Researcher: The binder covers a surface of strands, loops and a helix on a bacterial lipid/polyisoprenoid-binding YceI-like domain-containing protein. The target sequence is: MAKWTVDQSHSAVGFEVKHMMVSKVKGSFDSYTADVEAADLTDLTTASIAFTFDVASINTRSEDRENHLKSADFFDVENYPTIDFKSTNIVKDGDDFKVTGDLTIKGVTKPVTFDVEYGGKGTNPWGVEVYGFEAAAKINREEFGLTWNAALETGGVLVGKDIKIKVELEVNPAA

The starting 79-residue minibinder is: SREERIRALRREAERLFIRAAELNEDADEFIKLEYDISRLLRAIQEAEEGGLSEEELERIERELRELIERLRRFIEENQ

Folding the sequences together gives this model.
Amino acid sequence: MAKWTVDQSHSAVGFEVKHMMVSKVKGSFDSYTADVEAADLTDLTTASIAFTFDVASINTRSEDRENHLKSADFFDVENYPTIDFKSTNIVKDGDDFKVTGDLTIKGVTKPVTFDVEYGGKGTNPWGVEVYGFEAAAKINREEFGLTWNAALETGGVLVGKDIKIKVELEVNPAA
Amino acid sequence: SREERIRALRREAERLFIRAAELNEDADEFIKLEYDISRLLRAIQEAEEGGLSEEELERIERELRELIERLRRFIEENQ
Repeated sequence: MAKWTVDQSHSAVGFEVKHMMVSKVKGSFDSYTADVEAADLTDLTTASIAFTFDVASINTRSEDRENHLKSADFFDVENYPTIDFKSTNIVKDGDDFKVTGDLTIKGVTKPVTFDVEYGGKGTNPWGVEVYGFEAAAKINREEFGLTWNAALETGGVLVGKDIKIKVELEVNPAA
Repeated sequence: SREERIRALRREAERLFIRAAELNEDADEFIKLEYDISRLLRAIQEAEEGGLSEEELERIERELRELIERLRRFIEENQ
């Protein structure tokens, strides 16, 4: 079992939600830790994957929205400073993988399955082999108690319930 | 009535926001408008559910008019 490092300068953890039925609010968590153990990154079925996201690092390109999201009306960072993911079951899906794990937001834990694509390997400018992955999932934020919303006069709702998660990772051997 | 004016202003703001999004949803000013309309529409819903003071209703109406003017300028600048 080897340890692997997520290269955070070349990785992104992003999400988006539909807004007023027509636009998308996009965000990311800019500070997180990752613990990845696998014998071979090209076969994730025996891997152990854990992420801890710093909720205070949420970035939506709007300081006012970020302050609201961190407040007791939403994430309540004072009481729930992290979002956590821990893999529980990984299966092969053709050349790709389905990674299921426990996602904890605001003290509520739910299983979530990511569709994970292996993008291949290359060598960075320092001669280090780098492995690329893309992961995607969709969650319902209401299942985690994130229910802030309003009805529109023109029909529909202010914010959609479905959060699309997209993760792009570059992973290299730990030192 | 103030309630009727607020509903009319709300509908106008919602329609203008949709037009603004079609024009340039990646602009920094649009992203600010996106949150500002969200906060205001939530406040109106709370007013309708819980009963707001006349002072708060006056503030909401004023903020809606200001938001509408910002949306109109954004549309004009981006079409």

Modeller: Its first two helices meet the target. All structures and effects on binding here are computed, not measured.

Researcher: What does E34D do in the binder's second helix?

Modeller: Predicted affinity rises. The shorter acid keeps the salt bridge to target R65, gives up target S23 and V25, and hydrogen-bonds to target H19, which may suit its reach better. This becomes the running best.

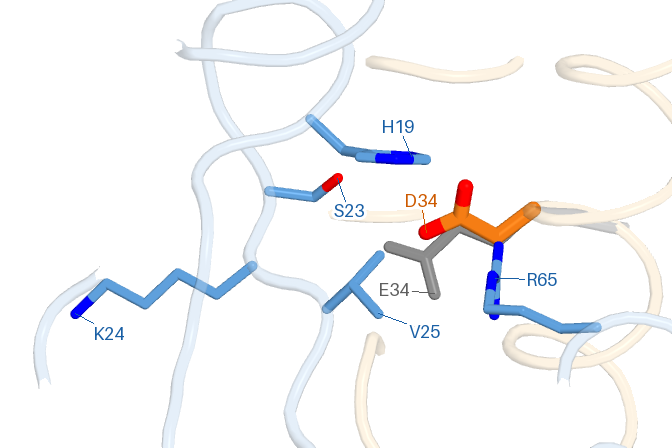
E34D near target H19, S23 and R65, with the old side chain gray, the new one orange and target residues blue. Throughout, dashed lines are the polar contacts of just the one model drawn; the text counts only contacts that most of the models share.

Researcher: And Y35F, next door?

Modeller: Predicted binding is unchanged, so tyrosine stays. Either ring lies against D64, R65 and H68 of the target's helix, suggesting the hydroxyl adds little.

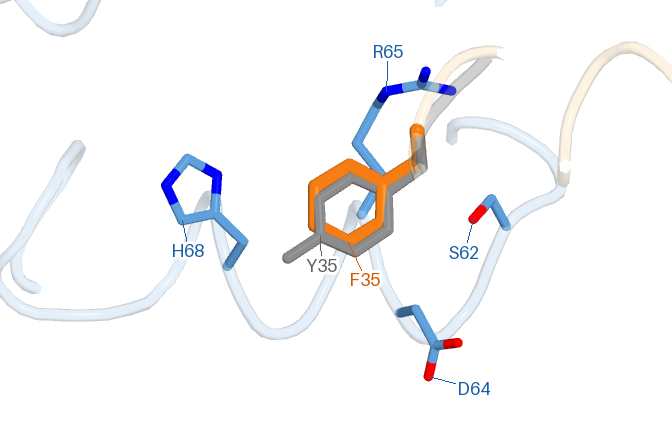
Y35F beside target D64, R65 and H68.

Researcher: What about Y35S?

Modeller: Predicted affinity falls sharply. Serine hydrogen-bonds to target S62 but loses the ring's contacts with the helix. A small polar group apparently cannot replace that broad surface.

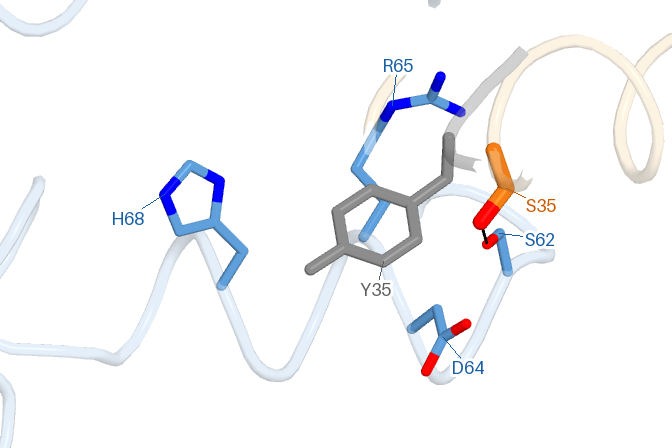
Y35S with target S62, D64, R65 and H68.

Researcher: How does R10M+R11H+F17V fare in the first helix?

Modeller: Predicted binding is reduced. Binder positions 10 and 11 still touch target E153 but lose their salt bridges to it, while valine keeps contact with target M20. Lost charge pairing is a plausible cause, though no substitution is isolated.

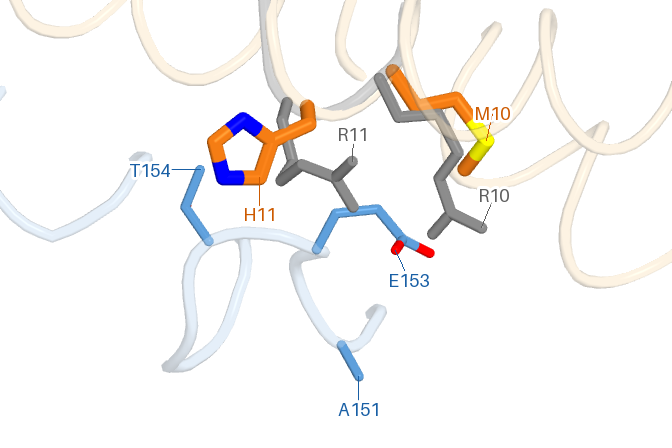
R10M and R11H near target A151, E153 and T154.

Researcher: What happens with Y35R?

Modeller: Predicted binding is greatly reduced, and the binder has no reliable placement, so there are no new contacts to read. Arginine could in principle pair with target D64, but it lacks the aromatic ring and might repel target R65.

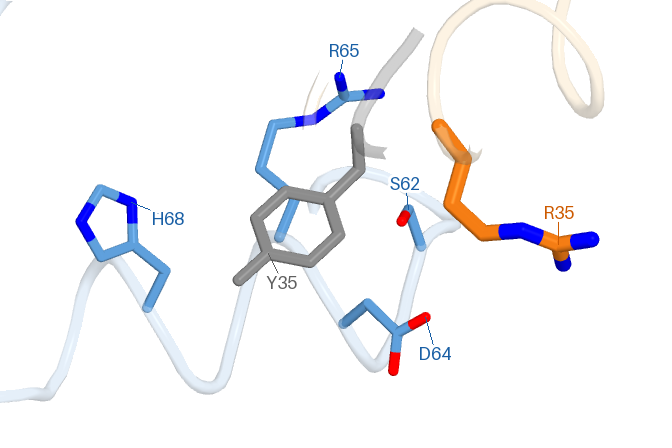
Y35R with target D64, R65 and H68.

Researcher: And R10K?

Modeller: It makes no appreciable difference to predicted binding. Lysine preserves the contact and salt bridge with target E153, so either positive side chain seems to serve. The running best keeps arginine.

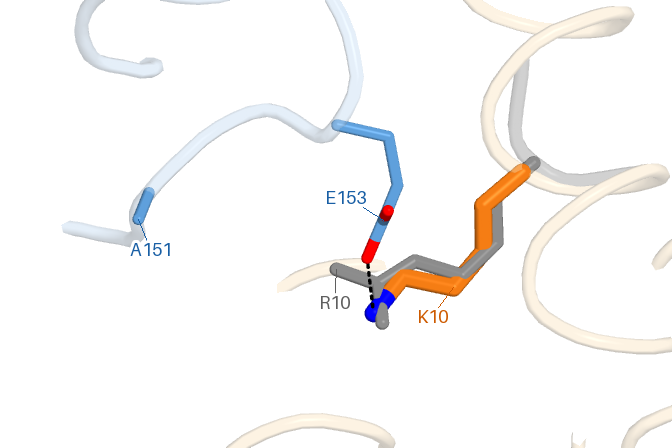
R10K beside target A151 and E153.

Researcher: What comes of R10L+F30I+D34T?

Modeller: Predicted affinity falls. Leucine cannot form the salt bridge to target E153, isoleucine loses the phenylalanine's contact with target S23, and threonine stays by target H19 without the salt bridge to target R65. Any of these losses could contribute.

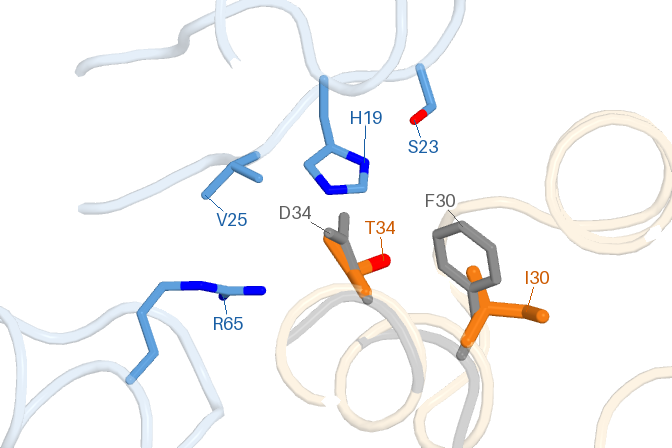
D34T and F30I near target H19, S23 and R65.

Researcher: What does E14R do?

Modeller: There is a large fall in predicted affinity. The binder's glutamate nestles against target M20 and the L152–T154 loop, hydrogen-bonding to the backbone of E153 and T154 and to the T154 side chain. Arginine keeps only hydrogen bonding to T154, and binder R11 loses contact with the loop. A carboxylate can accept bonds from backbone NH groups, which probably explains why arginine is a poor replacement.

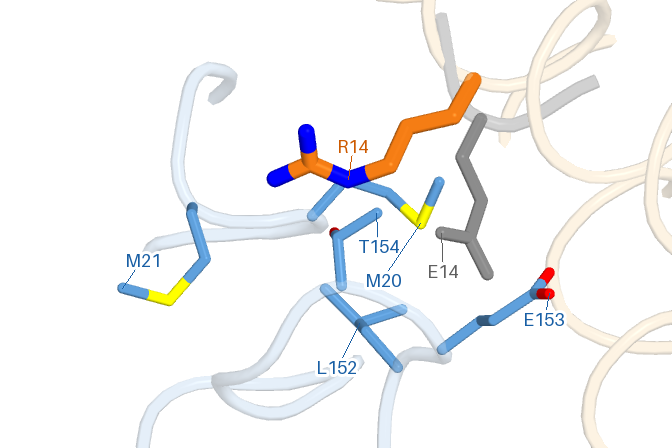
E14R with target M20, L152, E153 and T154.

Researcher: And R39M, in the second helix?

Modeller: Predicted binding is improved. Arginine has no lasting target contact here, whereas methionine rests against target H68 and W148. Its flexible, nonpolar side chain likely fits well against those rings, extending the interface. It joins E34D in the running best.

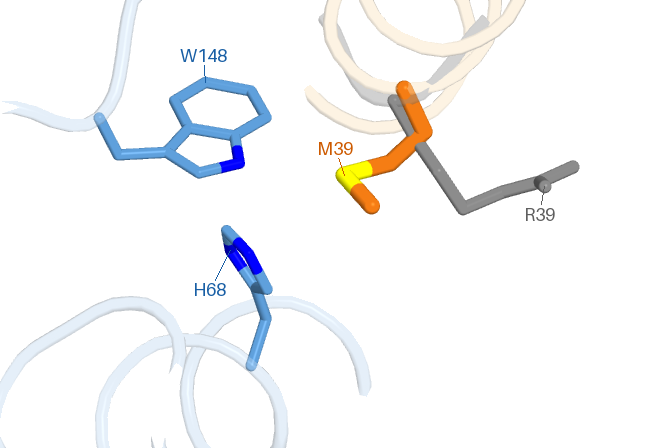
R39M beside target H68 and W148.

Researcher: How about E14P+A21L+Q45N?

Modeller: Predicted affinity drops steeply. Proline loses the glutamate's whole network and may distort the first helix, where binder R7 and R10 also lose contact with target E153. Leucine sits more fully against target V22 and S23. Asparagine keeps the backbone bond to target A151 but leaves A150. Proline is the likeliest cause, given E14R, though the effects are not separated.

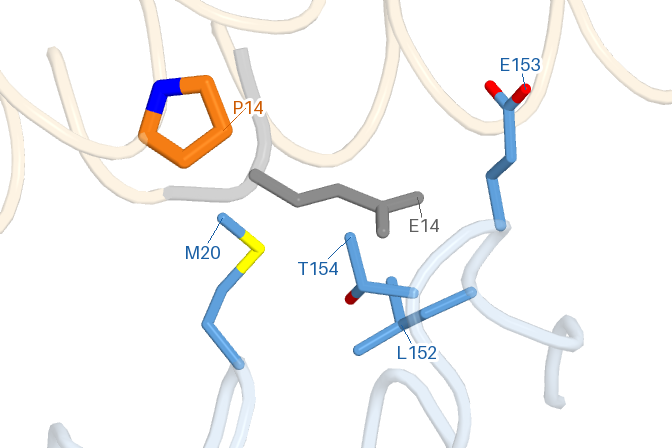
E14P with target M20, L152, E153 and T154.

Researcher: What about F17Y+I18A+R42H?

Modeller: Predicted affinity rises. Tyrosine retains contact with target M20 and S23, reaches V22, and adds a hydrogen bond to S23. Alanine still touches target V22, as isoleucine does. Histidine keeps the arginine's contact with target W148 and backbone bond to N149, adding a hydrogen bond to W148 and packing against N149. Rings with polar groups may suit these mixed surfaces, but no single substitution can take the credit. All three enter the running best.

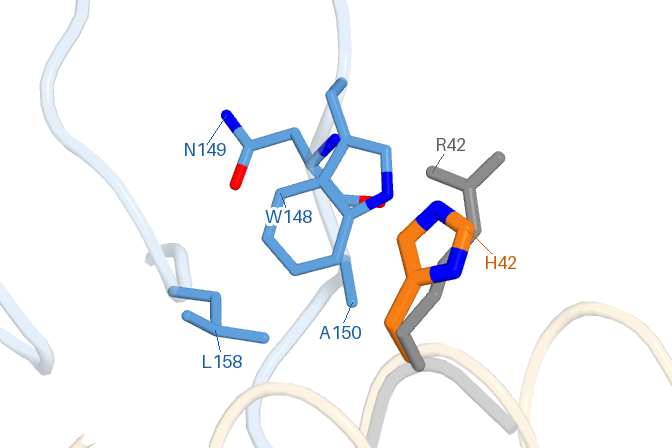
R42H near target W148, N149 and A150.

Researcher: And Y35F+S38V+L57K?

Modeller: Predicted binding is essentially unchanged. Phenylalanine keeps target D64 and R65 and also touches H68. Valine trades the serine's contact with target L158 for M20 and W148. Position 57, in the binder's third helix, stays off the interface. The new contacts bring no net gain, and the running best stands.

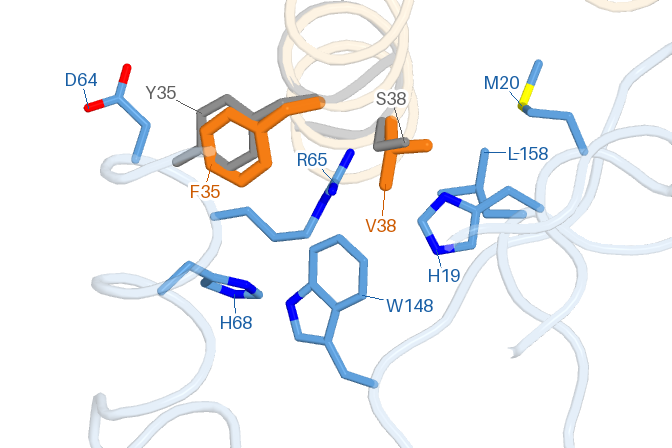
Y35F and S38V among target M20, R65, H68, W148 and L158.

Researcher: What does E48M do?

Modeller: Predicted affinity holds steady. Neither side chain settles against the target, so this methionine seems to have no surface to cover. Binder H42 gains contact with target A150 without evident benefit, and E48 stays.

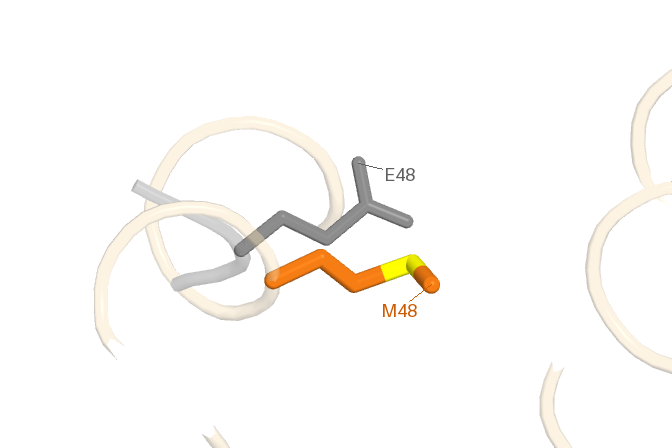
E48M, with no target residue close enough to be drawn.

Researcher: And Y35F alone, on the current running best?

Modeller: Again, predicted binding is unchanged. Both rings meet target D64 and R65, and the phenylalanine's added contact with H68 makes no clear difference. Tyrosine is retained.

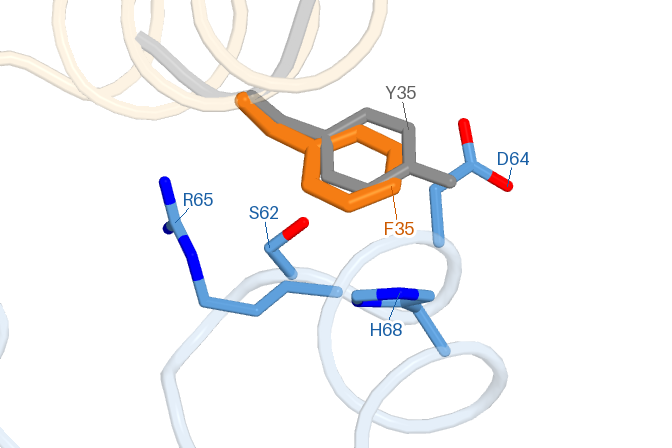
Y35F with target S62, D64, R65 and H68.

Researcher: What about A27G, in the loop between the first two helices?

Modeller: Predicted binding stays about level. Alanine and glycine both only graze target R61, so the methyl group probably contributes little. It is not carried forward.

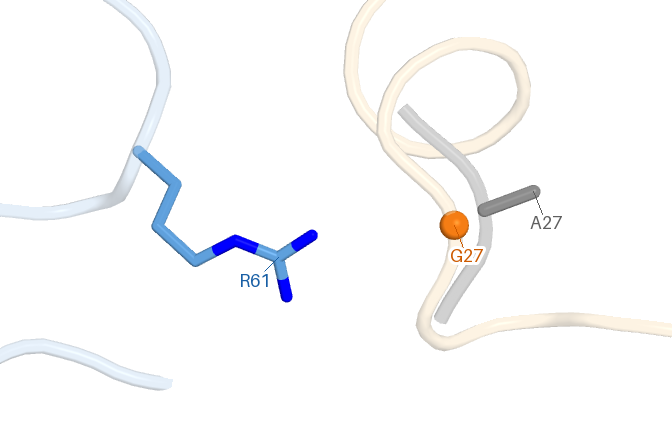
A27G near target R61.

Researcher: Which design is best overall?

Modeller: The one with F17Y+I18A+E34D+R39M+R42H. Its predicted binding is greatly improved over the start, and its interface is confidently modelled. Its sequence is: SREERIRALRREAERLYARAAELNEDADEFIKLDYDISMLLHAIQEAEEGGLSEEELERIERELRELIERLRRFIEENQ

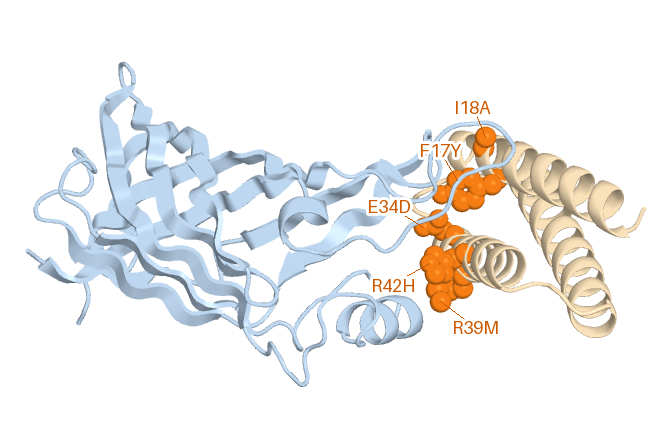
The final complex, with the target pale blue, the binder pale orange and side chains that differ from the start as orange spheres.

Researcher: What does this target want from a binder?

Modeller: The predictions favor glutamate at binder position 14, bonding to the target's E153–T154 loop, and an aromatic ring at 35 against target D64 and R65. They prefer aspartate to glutamate at 34, by target H19 and R65, and methionine to arginine at 39, against target H68 and W148. Y17, A18 and H42 are favored as a set. Positive charges at 10 and 11, facing target E153, look worth keeping, though their loss appears only alongside other substitutions. The predictions argue against serine or arginine at 35, and against arginine, and probably proline, at 14. The substitutions at 27 and 48, which hardly engage the target, offer no predicted gain.